# Predicted Interface Effects of Changes in a Minibinder Against an Archaeal TrmB-Type Regulator Domain

A single arginine, held among the oily side chains of a helix, gives this target site its character. The target is a TrmB C-terminal domain-containing protein, a transcription regulator from Archaea, and the binder is a 75-residue helical minibinder. Every structure and every binding effect described here is predicted; none is measured.

Target sequence: MVELFPTICGKNLNKQKKSIPDDYTDKNLVVITAFQRWHQELVDNMISNLEQLNVNDTHYIIEVPVVSQLSLLRRMRLDAIMRVGIRDYTIRERTVTVYTDKEEFKQKLGIKNEEEIHWFIVNTPTKSILARGSGVMSIDEITQFIS

Starting binder sequence: SEEEEFSTKPRSLKFFLFAADEEENEESFAEVIEEFLREAPKPNEPFLEAARLIIEADRRGASDEEILALLEKLD

The predicted pose of the binder on its target:
């Protein structure tokens, strides 16, 4: 019995609705969830490590800021100001914001705290979680779990 | 990769995203931005320009829809 990645719905900064993992079909997927302001640097460091090892050639890589539910207008304005400050299409595409009940989100994914970033390696054809963890994956860990 | 990272430095914008996650205040969008600017490292210039325009619009009584339209025009 393998652990399956649940369906998570969000919207990227190119205004595209995304169903994770269903909309990521041609390659396996690295999902990096973030909950705190200081997680920005951690996510950036992890993506840098992944790209250094060319993981983006064999995997989609997405970052998922997890935010409390907000009214429609509040979400739209927040997304709009983020777009003004984030002009790069590739960064916009990989940033999939999820507005949700954070306790429910953590329960669905088995996330134990919001103090760390949490990552998942997903086999997209089956939705199985091949590996998971917290914190920034080192070069050695990427080699072990993804190569 | 340095040009794209520098021009769209996500630190300030992700930092704002989580600041807006605070639910204790029934504050306007302009007030959330003002609080963020007091607490945060200097955000990038496109964000700062948008922030100034939103604060000005709020002072003159702009609706939420007008503020959204202004932001979409800046995109």
């Amino acid at each position: 019995m393998v652990e399956l990645f649940p369906t998570i719905c969000g919207k990227n900064l190119n205004k595209q609705k995304k169903s994770i993992p269903d909309d990521y079909t041609d390659k396996n997927l690295v999902v990096i969830t973030a909950f705190q302001r200081w997680h920005q640097e951690l996510v950036d460091n992890m993506i840098s490590n992944l790209e250094q090892l060319n993981v983006n050639d064999t995997h989609y890589i997405i970052e998922v800021p997890v935010v409390s539910q907000l009214s429609l207008l509040r979400r739209m304005r927040l997304d709009a100001i983020m777009r003004v400050g984030i002009r790069d299409y590739t960064i916009r595409e990989r940033t999939v914001t999820v507005y949700t009940d954070k306790e429910e989100f953590k329960q669905k994914l088995g996330i134990k705290n919001e103090e760390e970033i949490h990552w998942f390696i997903v086999n997209t054809p089956t939705k199985s979680i091949l590996a998971r963890g917290s914190g920034v994956m080192s070069i050695d860990e990427i080699t072990q779990f993804i190569s | 990769s340095e040009e794209e990272e520098f021009s769209t430095k996500p630190r300030s914008l992700k930092f704002f995203l989580f600041a807006a996650d605070e639910e204790e205040n029934e504050e306007s969008f302009a007030e959330v931005i003002e609080e963020f600017l007091r607490e945060a490292p200097k955000p990038n210039e496109p964000f700062l320009e948008a922030a100034r325009l939103i604060i000005e619009a709020d002072r003159r009584g702009a609706s939420d829809e007008e503020i959204l339209a202004l932001l979409e025009k800046l995109d």

The arginine is the target's R77. Around it lie the target's L73, M76, L78, A80, I81 and M82, with more positive charge nearby at R83, R87 and K102. A second patch, formed by A34, F35, R37, P65 and V67, is flatter and more mixed. In the starting model, helix 1 of the binder spans both areas: F18 covers the second patch, while L17 reaches from P65 to M82. Helices 2, 3 and 4 close over I81 and R77, and the binder's D64 forms a salt bridge with R77. This starting binder is the first template.

## 1. Positions 47 and 74

The mutant combines F to V at position 47 with L to W at position 74. In the template, F47 on helix 3 packs against the target's I81, and L74 near the end of helix 4 packs against V84.

Here the pair is examined, and binding to the target is predicted to be strongly diminished by it. The model finds no trustworthy placement for either new side chain. Valine may be too small and tryptophan too bulky for their sites, but the pair does not show which change matters. The template stays.

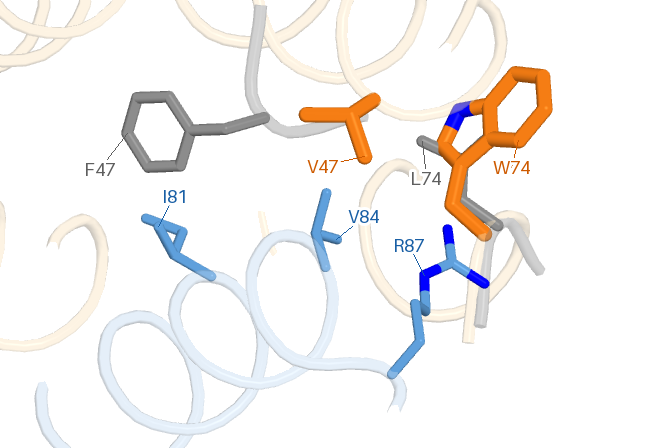
Close-up of F47V and L74W near the target's I81, V84 and R87, with old side chains gray, new ones orange and target residues blue. Each close-up shows one of several predicted models, with close polar atoms joined by dashes; the discussion ignores those that don't recur across predictions.

## 2. Positions 18 and 33

The changes are F to A at position 18 and I to S at position 33. F18 on helix 1 lies against the target's A34, F35, Q36, R37 and P65; I33 on helix 2 packs against I81.

The predicted call on this pair is a large reduction in binding. Neither replacement can be placed with confidence. Both changes remove oily surface, which probably leaves the nonpolar target residues poorly covered, though the shares of the two cannot be separated. The template is kept.

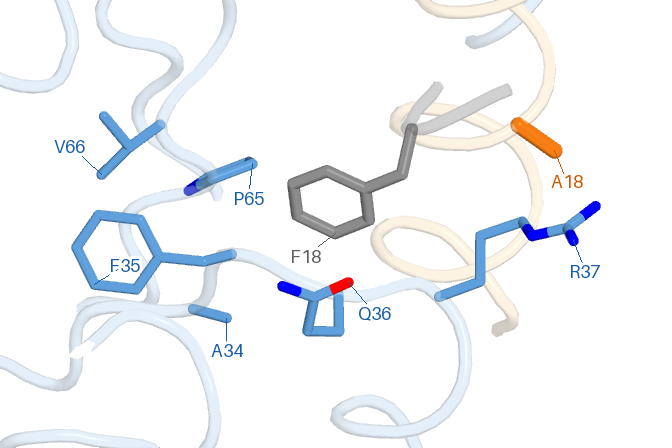
Close-up of F18A with the target's A34, F35, Q36, R37, P65 and V66.

## 3. Positions 17 and 64

This mutant carries L to W at position 17 and D to L at position 64. L17 on helix 1 packs against the target's P65, V67, L78 and M82. D64 on helix 4 packs against R77 and pairs with its charge.

Put simply, the two changes are predicted to make this binder stick to the target about as before. W17 now covers A34 and F35 as well as P65, V67 and L78, but loses M82; L64 only grazes L73 and R77. The binder also shifts, with contacts gained and lost elsewhere. The broad tryptophan surface may offset the lost charge pair. The template does not change.

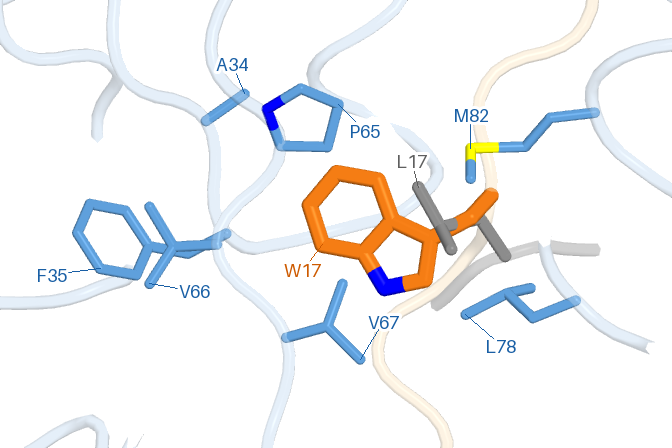
Close-up of L17W with the target's A34, F35, P65, V66, V67, L78 and M82.

## 4. Positions 19 and 25

Here A becomes L at position 19 and N becomes G at position 25. A19 on helix 1 and N25 in the following loop both lack a steady target contact in the template.

The interface with the target after both changes is predicted to be more stable. L19 packs against R37, while G25 makes only slight contact with R74. The backbone hydrogen bond from S12 to Q40 disappears. Leucine's larger nonpolar surface probably helps by covering part of R37, but the glycine's share is unknown. The mutant, with both changes, becomes the template.

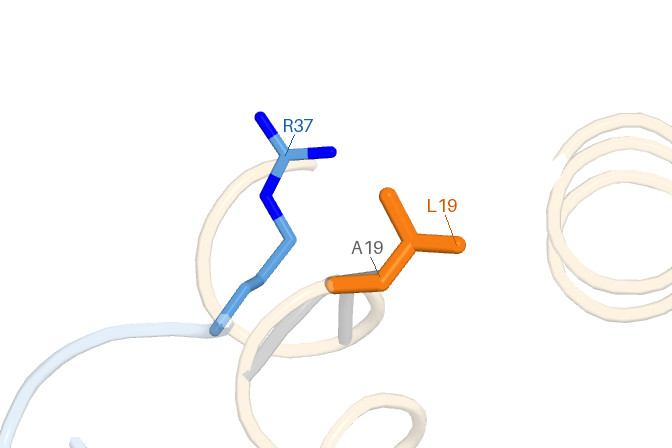
Close-up of A19L with the target's R37.

## 5. Positions 18 and 72

The changes are F to W at position 18 and E to S at position 72. F18 still covers A34, F35, Q36, R37 and P65, and E72 on helix 4 forms a salt bridge with the target's K15.

Binding to the target, examined here with both changes, is predicted to be greatly diminished. W18 keeps only R37 from the old set, and S72 has no steady contact. Tryptophan may be too large for the space phenylalanine fills, while serine cannot replace the lost charge. The two effects remain entangled, and the template stands.

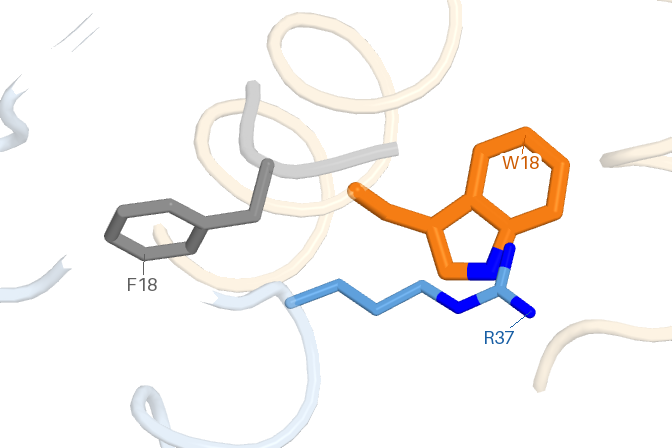
Close-up of F18W with the target's R37, the old binder laid onto the new pose.

## 6. Position 64

D to F at position 64 is the only change. In the template, D64 packs against L73 and R77 and holds a salt bridge with R77.

The predicted call is that this change sharply reduces binding. The model gives no reliable position for F64. An uncharged aromatic ring cannot form the salt bridge with R77, which is a likely reason for the drop. The template remains as it is.

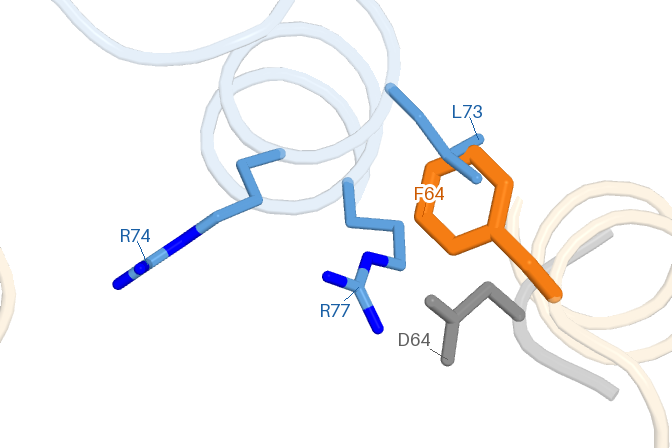
Close-up of D64F with the target's L73, R74 and R77, the variant laid onto the earlier design's pose.

## 7. Positions 17 and 18

Two neighbors on helix 1 change together: L to M at position 17 and F to V at position 18. L17 packs against P65, V67, L78 and M82; F18 covers A34, F35, Q36, R37 and P65.

Put simply, this pair is predicted to make the binder stick to the target less tightly. The binder shifts: M17 moves onto F35, Q36 and R37, and V18 touches only R37. F16 loses I81, A20 loses L78 and D21 loses V67, while E23 gains L70. Valine probably covers too little of the patch that phenylalanine fills, but M17 moves too, so the cause is shared. The template is retained.

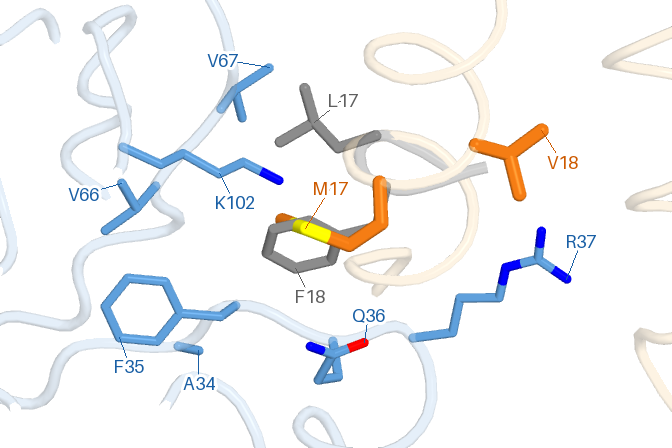
Close-up of L17M and F18V with the target's A34, F35, Q36, R37, V66, V67 and K102, the old binder laid onto the new pose.

## 8. Positions 44 and 46

The changes are N to D at position 44 and P to L at position 46. The side chain of N44, in the loop before helix 3, hydrogen-bonds to the backbone of the target's G85; P46 packs against V84.

The interface with the target after these changes is predicted to be far less stable. The binder's D44 has no steady contact, and L46 only skims V84 and R87. F47 and I33 both lose I81, and F16 loses L78. R11 gains salt bridges with the target's own D44 and E63, without rescuing the prediction. A charged carboxylate is probably a poor stand-in for asparagine's neutral amide, but leucine may contribute. The template is unchanged.

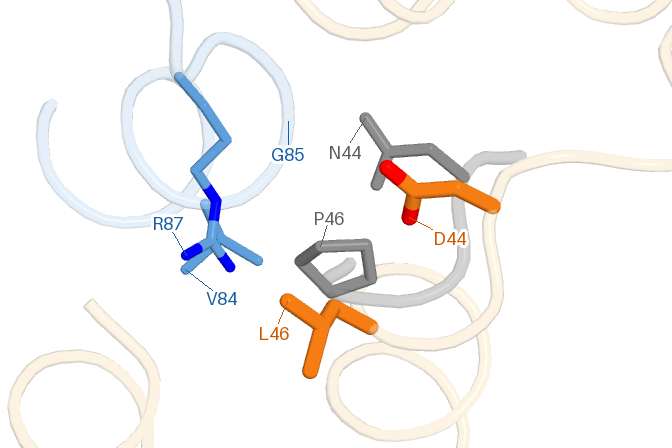
Close-up of N44D and P46L with the target's V84, G85 and R87.

## 9. Position 47

F to V at position 47 is now tested alone. F47 packs against I81.

Here binding to the target is predicted to be strongly diminished by the change. V47 leaves I81 and rests against G85 and R87 instead. The pose shifts: L17 loses M82, and F18 loses A34 and F35, despite some new contacts on helix 2. The smaller valine probably cannot fill the space over I81. This change alone is enough for a large predicted loss, though L74W remains unresolved. The template holds.

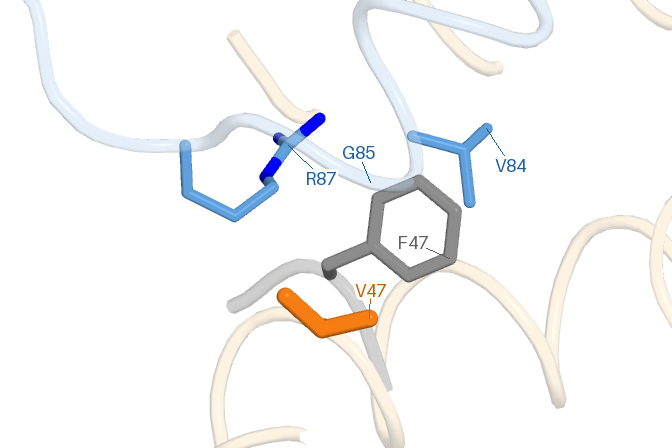
Close-up of F47V with the target's V84, G85 and R87, the old binder laid onto the new pose.

## 10. Positions 14 and 54

K becomes M at position 14, and I becomes V at position 54. K14 on helix 1 packs against Q40, M82 and T95 and forms a salt bridge with the target's E63. I54 on helix 3 has only a marginal contact with I81.

The predicted call is that this pair enhances binding. M14 packs against A34, H39, Q40 and V43, and its backbone hydrogen-bonds to Q40. V54 makes no steady contact, while F18 gains V66. Methionine's uncharged side chain probably suits this mixed surface well enough to outweigh the lost salt bridge, although V54 is not tested separately. Both changes enter the template.

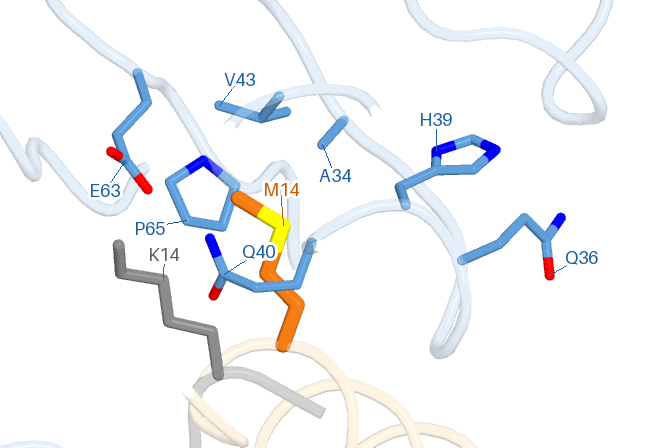
Close-up of K14M with the target's A34, Q36, H39, Q40, V43, E63 and P65.

## 11. Positions 17 and 74

The mutant has L to Y at position 17 and L to S at position 74. L17 packs against P65, V67, L78 and M82, and the backbone of L74 hydrogen-bonds to the target's R87.

Put simply, these changes are predicted to make the binder stick to the target much less tightly. Y17 keeps all four old contacts and adds T97, including a hydrogen bond. S74 loses its backbone bond and barely reaches V84 and R87; L68 also loses L73. These contacts do not account for so large a drop, and the pair hides which change drives it. The template stays in place.

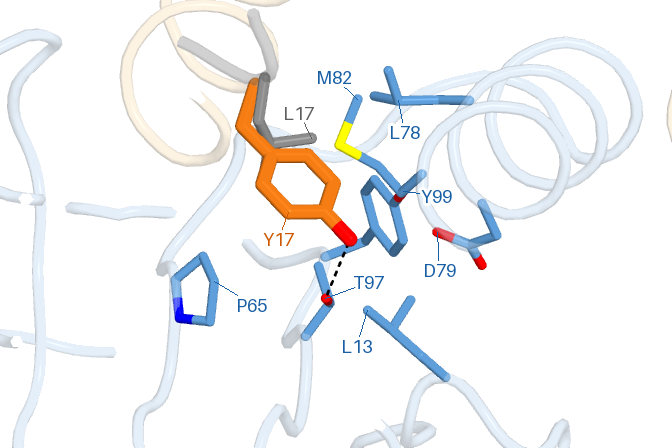
Close-up of L17Y with the target's L13, P65, L78, D79, M82, T97 and Y99.

## 12. Position 16

F to L at position 16 is a lone change. F16 on helix 1 packs against L78 and I81.

The interface with the target after this change is predicted to be more stable. L16 keeps L78 but gives up I81. Nearby, the backbone of E27 hydrogen-bonds to R74, F29 exchanges I81 for L78, and L71 packs against R77, while P46 loses V84. The smaller leucine may let its neighbors settle more favorably. It becomes part of the template.

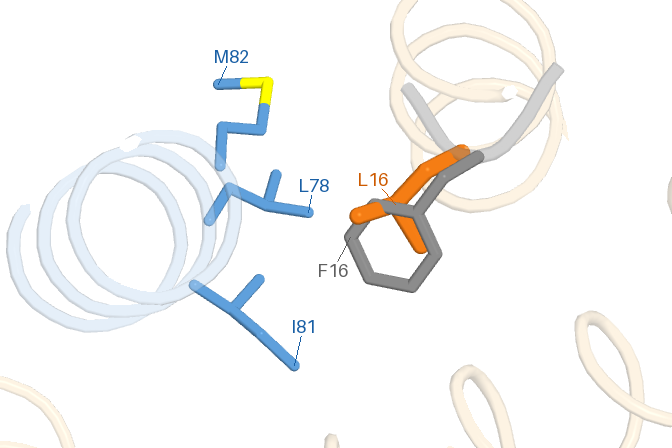
Close-up of F16L with the target's L78, I81 and M82.

## 13. Positions 18 and 72

The changes are F to M at position 18 and E to Q at position 72. F18 now covers A34, F35, Q36, R37, P65, V66 and V67; E72 has no steady target contact.

Binding to the target, examined here with both changes, is predicted to be greatly diminished. M18 loses every steady contact, and Q72 only brushes M76. The pose shifts, L13 loses M82 and I86, and M14 loses A34. Methionine lacks the aromatic ring that seems to suit this patch, though Q72 is also present. The template persists.

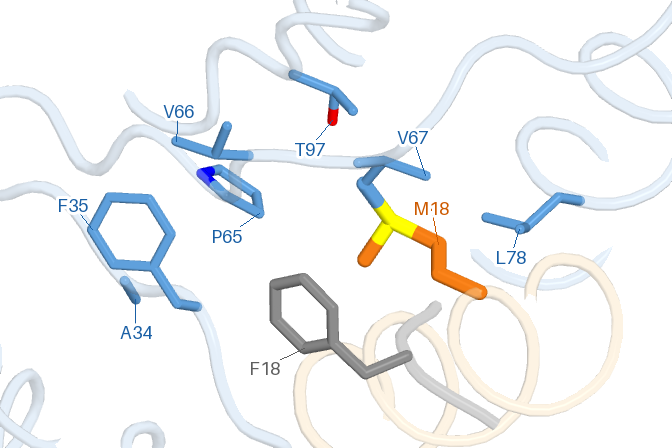
Close-up of F18M with the target's A34, F35, P65, V66, V67, L78 and T97.

## 14. Positions 9 and 74

K becomes A at position 9 and L becomes S at position 74. K9, in the loop before helix 1, packs against I91, and L74 packs against V84.

The predicted call is that this pair does almost nothing to binding. A9 has no steady contact, while the backbone of S74 hydrogen-bonds to R87. R11 gains a salt bridge with E63 but sits near the like charge of R94, and P10 loses I86. Small gains and losses may cancel. The template is not replaced.

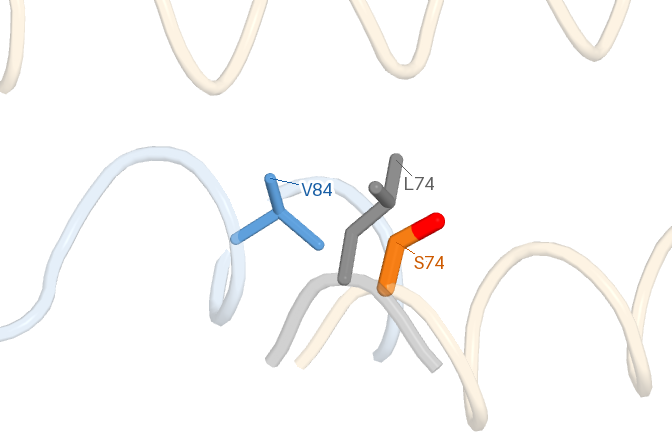
Close-up of L74S with the target's V84.

## 15. Positions 6 and 44

The changes are F to L at position 6 and N to Q at position 44. F6, in the leading loop, has no steady target contact; the side chain of N44 hydrogen-bonds to the backbone of G85.

Put simply, the pair is predicted to make this binder stick to the target less tightly. L6 still has no steady contact, Q44 merely grazes G85, and L16 loses L78. Glutamine keeps the amide but is longer, which may spoil the fit, although L6 cannot be excluded. The template carries on.

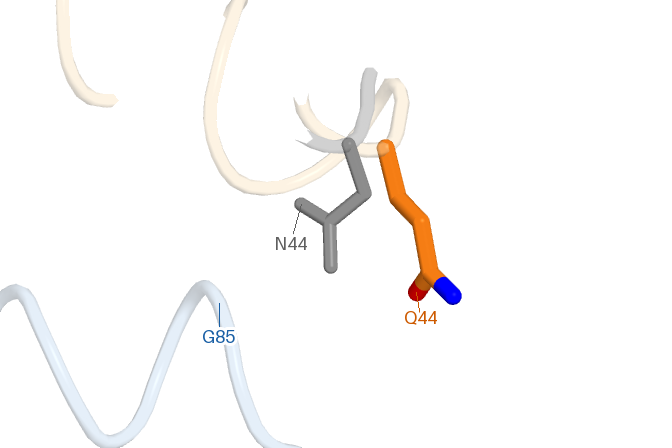
Close-up of N44Q with the target's G85.

## 16. Position 64

D to N at position 64 is made alone. D64 packs against L73 and R77 and forms a salt bridge with R77.

The interface with the target after this change is predicted to be far less stable. N64 has no dependable modelled position. Asparagine is close to aspartate in size but lacks its negative charge, so the lost pairing with R77 is the likely reason. The template is untouched.

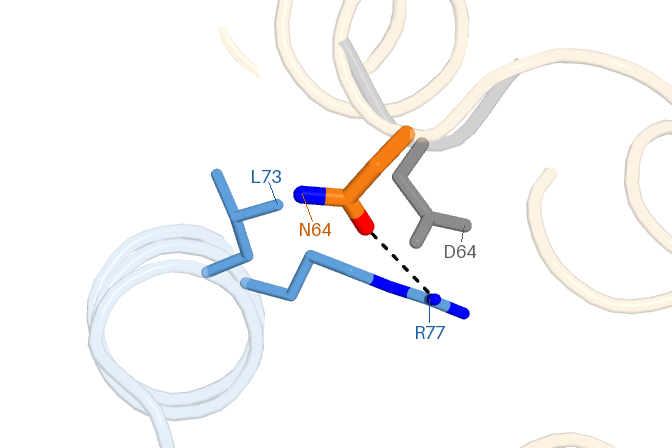
Close-up of D64N with the target's L73 and R77.

## 17. Positions 21 and 39

The changes are D to M at position 21 and E to Y at position 39. D21 on helix 1 packs against V67 and S68, hydrogen-bonds to S68 and its backbone, and forms a salt bridge with K102. E39 on helix 2 forms a salt bridge with R37.

Here binding to the target is predicted to be strongly diminished by the pair. M21 has no steady contact, and Y39 has only a faint one with R37. M14 loses its backbone bond to Q40, L16 loses L78 and F18 loses A34. Both changes remove a negative charge facing a positive one, a probable shared cause. The template survives.

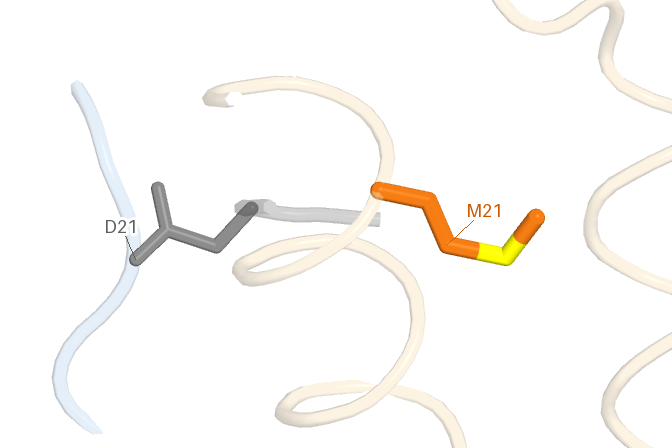
Close-up of D21M, the old binder laid onto the new pose, with no target residue close enough to be drawn.

## 18. Position 27

E to F at position 27 is the single change. E27, in the loop before helix 2, hydrogen-bonds to R74 through its backbone.

The predicted call is that this change reduces binding. F27 has no steady target contact; L17 gains L78, but P10 loses I86. The missing backbone bond to R74 is a plausible reason. The template is kept.

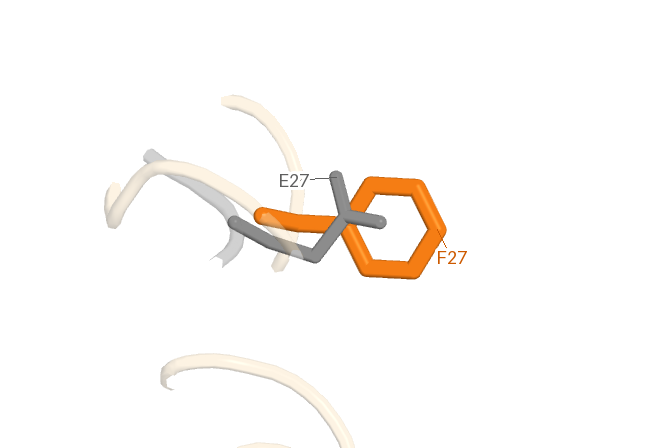
Close-up of E27F, with no target residue close enough to be drawn.

## The best design

The best design is the template reached with F16L. It differs from the starting binder by K14M, F16L, A19L, N25G and I54V, and is predicted to bind far better. Its modelled interface is confident.

Best binder sequence: SEEEEFSTKPRSLMFLLFLADEEEGEESFAEVIEEFLREAPKPNEPFLEAARLVIEADRRGASDEEILALLEKLD

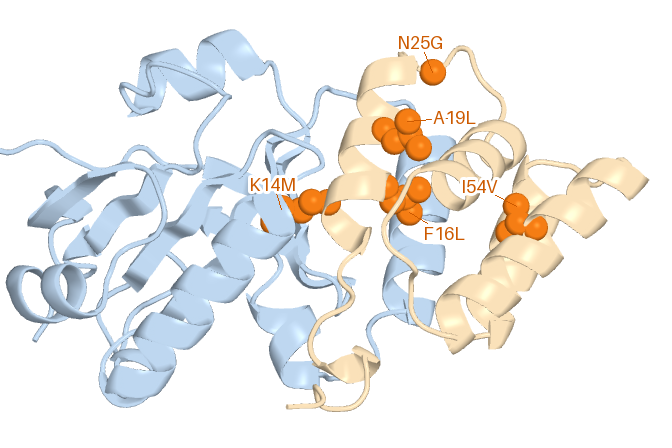
The whole final complex, with the target pale blue, the binder pale orange and the side chains that differ from the start shown as orange spheres.

## What this target wants from a binder

The predictions favor a helix 1 that is oily where it meets the target's second patch. Phenylalanine at 18 is the clearest preference there: alanine, valine, methionine and tryptophan all accompany losses, though always beside another change. Methionine at 14 and leucine at 19 belong to improved pairs, while leucine at 16 is favored on its own. Leucine at 17 remains the safe choice; tryptophan is tolerated in one pair, but methionine and tyrosine appear in weaker ones.

On helix 3, phenylalanine at 47 is favored over I81, and valine alone is costly. Position 74 is more forgiving: serine is neutral in one pair, though not in another.

Charge matters where the target is positive. Aspartate at 64 suits R77, and both phenylalanine and asparagine alone are predicted to be harmful; leucine passes only alongside W17 in a shifted pose. Aspartate at 21, facing S68 and K102, and glutamate at 39, facing R37, also look worth keeping, though they are tested only together. Asparagine at 44 appears to suit the backbone of G85 better than aspartate or glutamine, again with paired changes clouding the evidence. Glutamate at 27 is preferred to phenylalanine.

What the predictions advise against is shrinking F47, removing the negative charge at 64 without compensation, or replacing F18 merely with another oily side chain.